# Changing a nanobody against a Bacillales helix-turn-helix transcriptional regulator

Target, a helix-turn-helix transcriptional regulator from Bacillales (possibly one domain of it): MYKVGKCLLLDLLNKRRMTQNDLAIELGVSRQRVNALVHNRAVMSFETALNISKILHCDMEELYEVVEVSSE

Starting nanobody, numbered sequentially like the target: QVQLQESGGGLVQPGGSLRLSCTASESNRDIRIMGWYRQISGKERELVARIGILVGATDYSDSVKGRFTITRDNTKNTVYLQMNSLKRGDTAVYYCNALLVVGDSSSDIWGQGTQVTVSS

Modelled complex:
Amino acid sequence: MYKVGKCLLLDLLNKRRMTQNDLAIELGVSRQRVNALVHNRAVMSFETALNISKILHCDMEELYEVVEVSSE
Amino acid sequence: QVQLQESGGGLVQPGGSLRLSCTASESNRDIRIMGWYRQISGKERELVARIGILVGATDYSDSVKGRFTITRDNTKNTVYLQMNSLKRGDTAVYYCNALLVVGDSSSDIWGQGTQVTVSS
Repeated sequence: MYKVGKCLLLDLLNKRRMTQNDLAIELGVSRQRVNALVHNRAVMSFETALNISKILHCDMEELYEVVEVSSE
Repeated sequence: QVQLQESGGGLVQPGGSLRLSCTASESNRDIRIMGWYRQISGKERELVARIGILVGATDYSDSVKGRFTITRDNTKNTVYLQMNSLKRGDTAVYYCNALLVVGDSSSDIWGQGTQVTVSS
């Protein structure tokens, strides 16, 4: 089983010299919404992750640490 | 190279209106956000208004909300700032800005600035 861990969006934005507000404008969402994603207070929907990956020119899997969870 | 061509500044009385325009030198899908910042003499450059080229989402500073409106015409690579109910405190140099994103890199492009003076 897999689950998402730490959101890596802040690191990706910093590498691109983009602000959270820049991303909010491109997505058409509030600054507070982007801030919540950056700080793991919310988890991205599939559609949000897809749009962010296209905006940042990265793979969707790069947006989160992926943690394997044993179902044993 | 993308260059920004600004127009529309000038002198106006308090309560008056001006419309700024800013045209990008080429149609370029790497341009993601355009807008204006201003520099009031003796202060740091501050956001006025920005608009997303794709979605059209806007961002305004609190000091201009309800008085200024940013719009876009993507067919002309142009954004407009309608400035109404101008106050003496709006006197500044207004700089057009464009955020370009190419691959996993971004950069800001700035216009030369246009003076807006609000005085009786």

All structures and binding outcomes here are computer predictions, judged by a model's score rather than measured.

## Round 1

Problem: With the starting nanobody as the template, what does A57G+S106A do?

Solution: It is predicted to destabilize the complex greatly, leaving no reliable pose, so the template stays. In the template, CDR2's Ala57 rests against target Ile25, and CDR3's Ser106 hydrogen-bonds to the backbone of target Arg16 and Arg17. Losing either the methyl or the hydroxyl could be responsible.

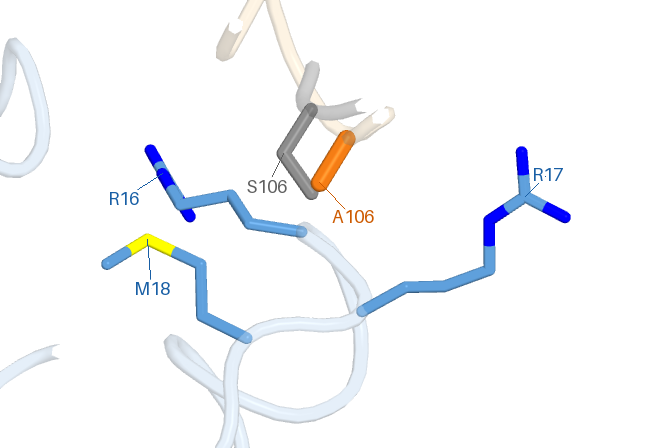
S106A, with the old side chain in gray, the new in orange, and target Arg16, Arg17 and Met18 in blue. Throughout, dashed lines are the polar contacts of just the one model drawn; the description keeps to bonds found in a majority of the models.

## Round 2

Problem: How does D104Q in CDR3 fare?

Solution: The variant is superior by the score and becomes the template. Like aspartate, Gln104 lies against target Arg16, but it adds a hydrogen bond to the backbone of target His57, probably through its longer reach. Binder Arg32 meanwhile loses its bond to the backbone of target Ile55.

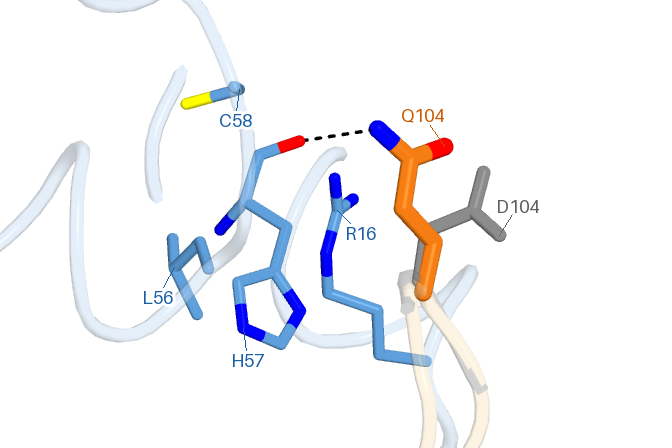
D104Q with target Arg16, Leu56, His57 and Cys58.

## Round 3

Problem: What follows from R32F in CDR1?

Solution: The design is far inferior by the score, has no dependable pose, and is dropped. Binder Arg32 packs against Glu26, on a target helix, and forms a salt bridge with it. An uncharged ring cannot supply that pairing, which likely explains the loss.

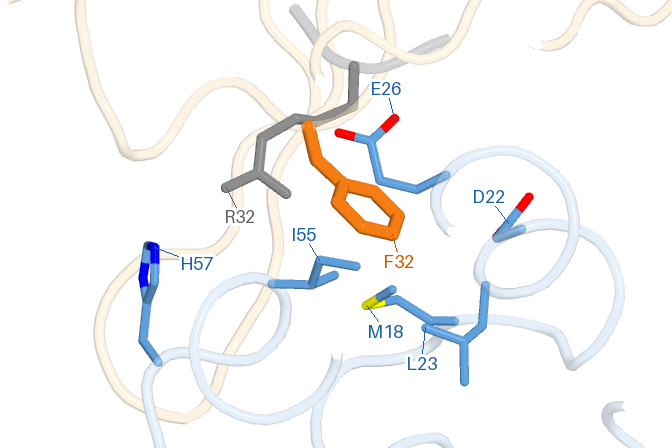
R32F with target Asp22, Glu26, Ile55 and His57.

## Round 4

Problem: What is the effect of V55F+Q104D, in CDR2 and CDR3?

Solution: The pair is predicted to destabilize the complex severely and is discarded, with no trustworthy pose. Reverting binder position 104 undoes round 2, while phenylalanine adds bulk where Val55 only grazes target Ile25, Glu26 and Gly28. Since the starting design docks with Asp104, the ring is the likelier culprit.

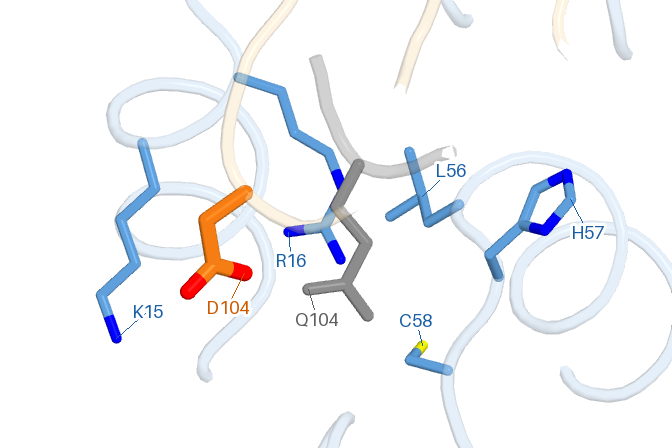
Q104D with target Lys15, Arg16, Leu56 and His57.

## Round 5

Problem: How does V101I+S105D in CDR3 compare with the template?

Solution: It is predicted to stabilize the complex, and both changes are carried forward. Ile101 packs against target Met18, which valine only brushed. Asp105 forms a salt bridge with Arg17 in the same target loop, where serine made little contact. Binder Ile33 loses its packing with target Glu26. Either change, or both, may account for the gain.

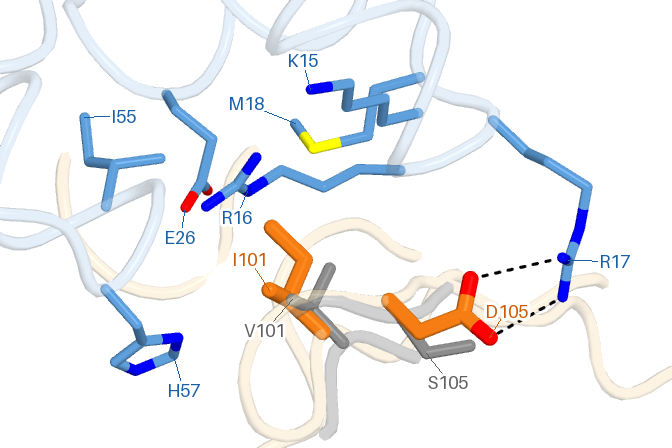
V101I+S105D with target Arg16, Arg17, Met18 and Glu26.

## Round 6

Problem: What does G103M in CDR3 do?

Solution: The score is about level, and the template stands. The backbone of Gly103 hydrogen-bonds to target His57, whereas Met103 merely skims target Leu56 and His57. That bond appears dispensable.

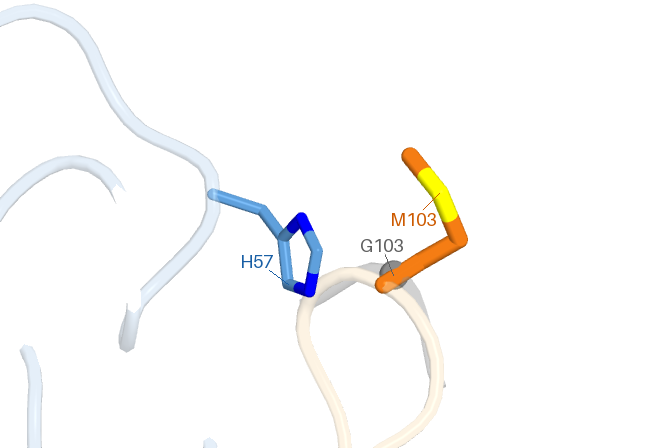
G103M with target His57.

## Round 7

Problem: How does V55Y in CDR2 turn out?

Solution: Tyrosine is far inferior by the score, so valine stays. Val55 lightly touches target Ile25, Glu26 and Gly28, while Tyr55 grazes only Glu26. Such faint contacts hardly explain the drop, but together with round 4 it suggests that large rings fit poorly here.

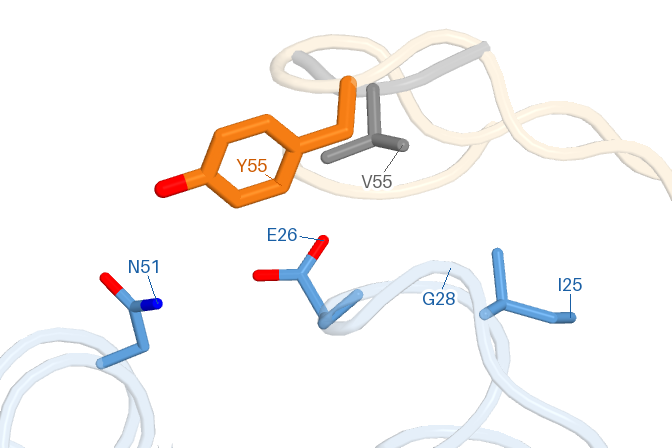
V55Y with target Ile25, Glu26 and Gly28.

## Round 8

Problem: What happens with R32K in CDR1?

Solution: This change is predicted to destabilize the complex strongly and is rejected. Lys32 still lies against target Glu26, but the salt bridge is gone. Positive charge alone seems insufficient: the pairing probably needs arginine's reach and broad guanidinium group.

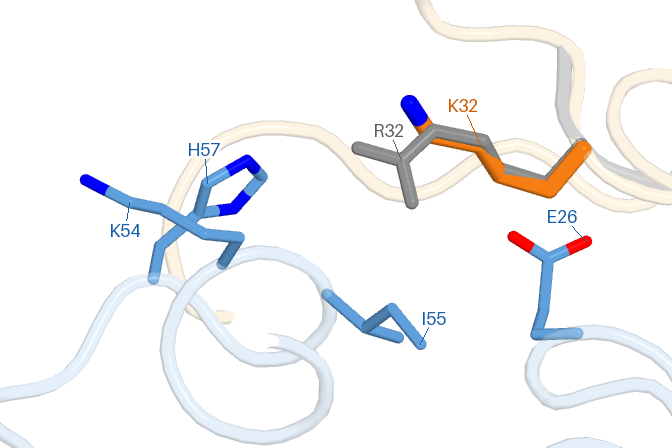
R32K with target Glu26, Lys54, Ile55 and His57.

## Round 9

Problem: What does V102K+G103D in CDR3 do?

Solution: Predicted stability is essentially unchanged, so neither change is kept. Val102 has no lasting target contact, and Lys102 only brushes target His57. Asp103 retains glycine's backbone hydrogen bond to His57. Neither new charge finds a salt-bridge partner on the target.

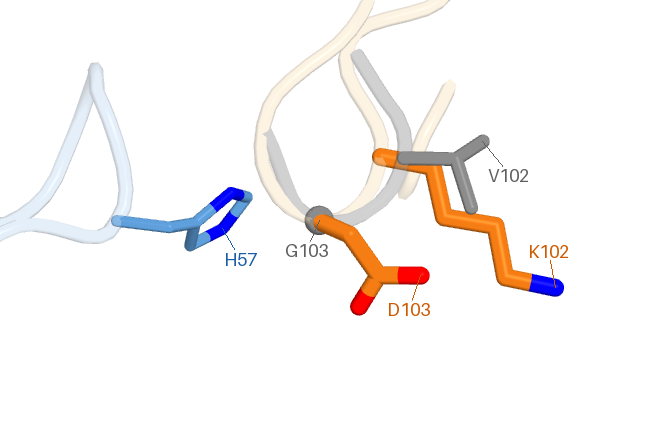
V102K+G103D with target His57.

## Round 10

Problem: How does D105Y in CDR3 compare?

Solution: It is inferior by the score, and Asp105 remains. Tyrosine gives up the salt bridge with target Arg17 for a glancing contact with target Arg16. Binder Ser106 also loses a backbone hydrogen bond to Arg17. An acid seems better suited to this positively charged patch.

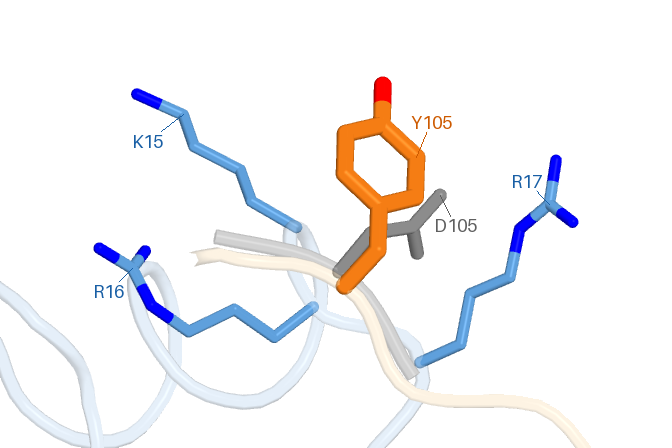
D105Y with target Lys15, Arg16 and Arg17.

## Round 11

Problem: What comes of I51P in CDR2?

Solution: Proline is predicted to destabilize the complex drastically, yields no credible pose, and is set aside. Ile51 scarcely meets target Ile25, so lost contact is a poor explanation. Proline restricts the backbone and lacks an amide hydrogen, and may distort the strand supporting CDR2.

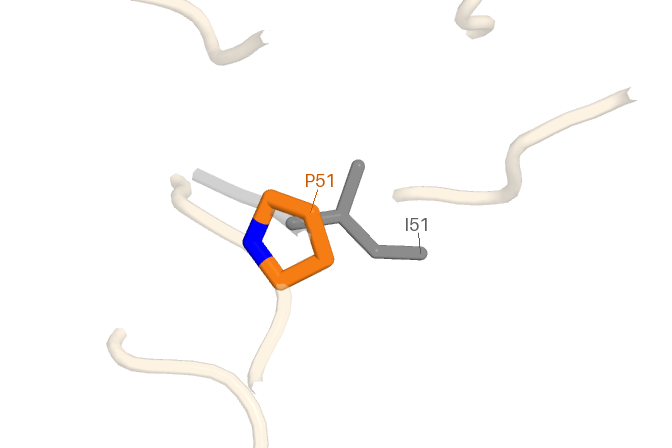
I51P laid onto the template's pose, with no target residue close enough to draw.

## Round 12

Problem: What is the result of I33L in CDR1?

Solution: By the score, leucine is far inferior, and the template holds. Both isomers pack against target Asp22 and Ile25, but their neighbors' contacts differ. Binder Arg32 trades its salt bridge with target Glu26 for packing and a hydrogen bond with target Ile55. Binder Ile53 gains a backbone bond to Glu26, while binder Arg50 and Ile101 lose their packing with target Ile25 and Met18, respectively. Isoleucine's branching may keep these neighbors in register.

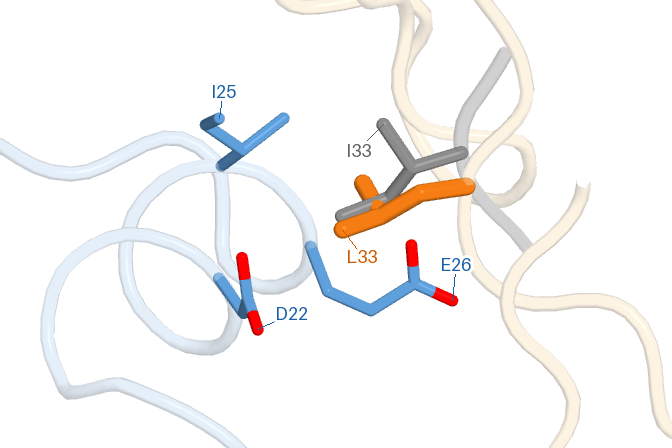
I33L with target Asp22, Ile25 and Glu26.

## Round 13

Problem: How does D59L, beside CDR2's loop, fare?

Solution: It is predicted to destabilize the complex sharply and is not adopted. Asp59 hydrogen-bonds to target Asn21 and packs against target Ile25. Leucine packs against both but cannot make that bond, and binder Ser106 loses its backbone pairing with target Arg16. Hydrophobic contact apparently cannot replace the polar group.

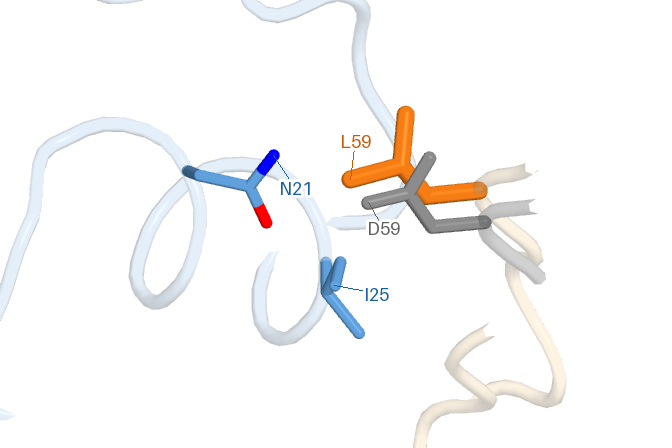
D59L with target Asn21 and Ile25.

## Round 14

Problem: What does R32Y+D59M, in CDR1 and CDR2, do?

Solution: The pair is far inferior by the score, with no convincing pose, and the template is retained. It removes both the arginine that pairs with target Glu26 and the aspartate that bonds to target Asn21. Earlier single changes suggest that either loss could suffice.

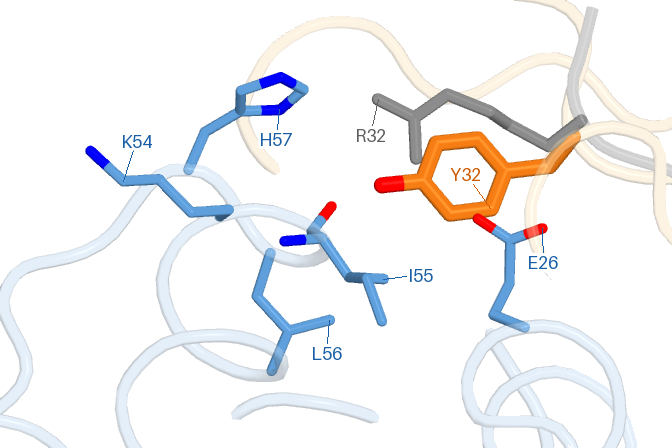
R32Y laid onto the template's pose, with target Glu26, Ile55 and His57.

## Round 15

Problem: What follows from L54E in CDR2?

Solution: Glutamate is predicted to stabilize the complex, and this variant becomes the template. Neither Leu54 nor Glu54 makes a persistent target contact, so the contacts do not explain the gain.

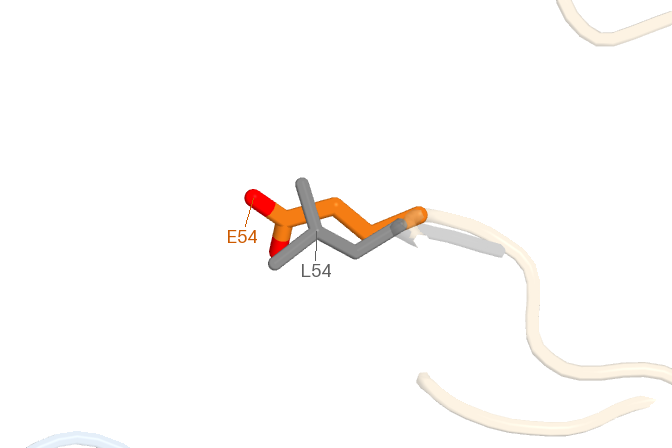
L54E, with no target residue close enough to draw.

## Round 16

Problem: How does V102K+G103D in CDR3 behave with Glu54 present?

Solution: The score again hardly moves, and the template is unchanged. Lys102 grazes target His57, which valine does not, and Asp103 preserves the backbone bond to it. Binder Ile101 gains packing with target Glu26, without evident benefit.

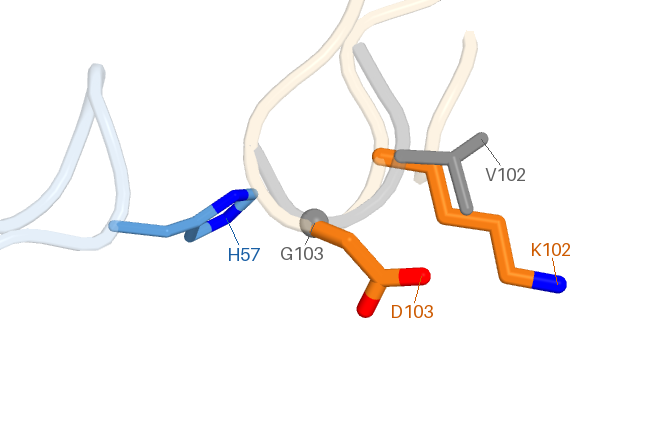
V102K+G103D with target His57.

## Round 17

Problem: What is the effect of R50Q in CDR2?

Solution: It is predicted to destabilize the complex greatly, gives no reliable pose, and is rejected. Binder Arg50 forms a salt bridge with target Asp22 and packs against Ile25 on the same helix. Shorter, neutral glutamine cannot make that bridge, the probable reason for the loss.

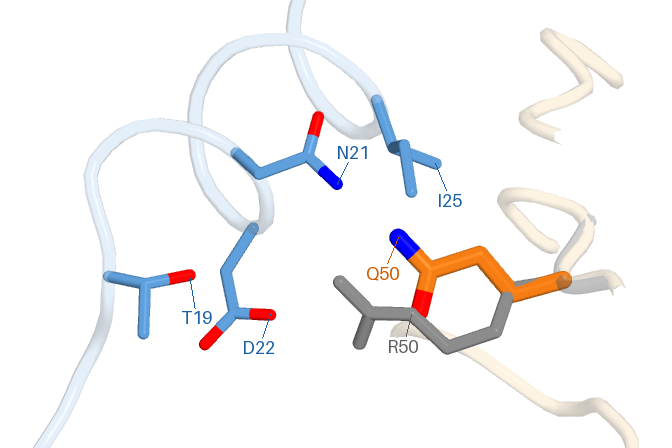
R50Q laid onto the template's pose, with target Asn21, Asp22 and Ile25.

## What the predictions favor

The best design comes from round 15 and carries L54E+V101I+D104Q+S105D. It is far superior to the start by the score, and its interface is predicted with confidence.

Final nanobody: QVQLQESGGGLVQPGGSLRLSCTASESNRDIRIMGWYRQISGKERELVARIGIEVGATDYSDSVKGRFTITRDNTKNTVYLQMNSLKRGDTAVYYCNALLIVGQDSSDIWGQGTQVTVSS

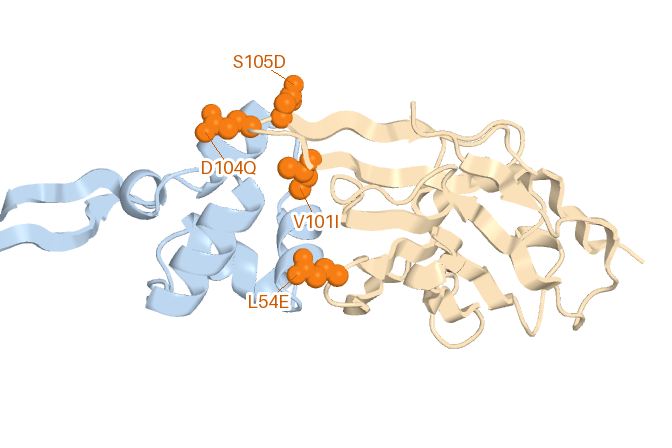
The final complex, with the target in pale blue, the binder in pale orange, and side chains that differ from the start as orange spheres.

Along the target helix bearing Asp22 and Glu26, the predictions favor an arginine for each acid, at binder positions 50 and 32 respectively. They also favor binder Asp59, which in the final model bonds to target Asn21 and forms a salt bridge with target Arg31. Binder Ile33, Ala57 and Leu99 supply nonpolar packing around target Asp22 and Ile25.

In CDR3, the favored set is Ile101 against target Met18, Gln104 reaching the backbone of target His57, Asp105 paired with target Arg17, and Ser106 bonding to the backbone of target Arg16 and Arg17. Binder positions 102 and 103 tolerate the changes tried, and Glu54 is preferred for reasons the contacts leave open.

The predictions argue against replacing binder Arg32, Arg50 or Asp59, and against aromatic rings at binder positions 55 and 105, proline at 51, and the A57G+S106A pair. Even the conservative R32K and I33L are costly, which suggests that this target needs side chains of the right shape as well as the right chemistry.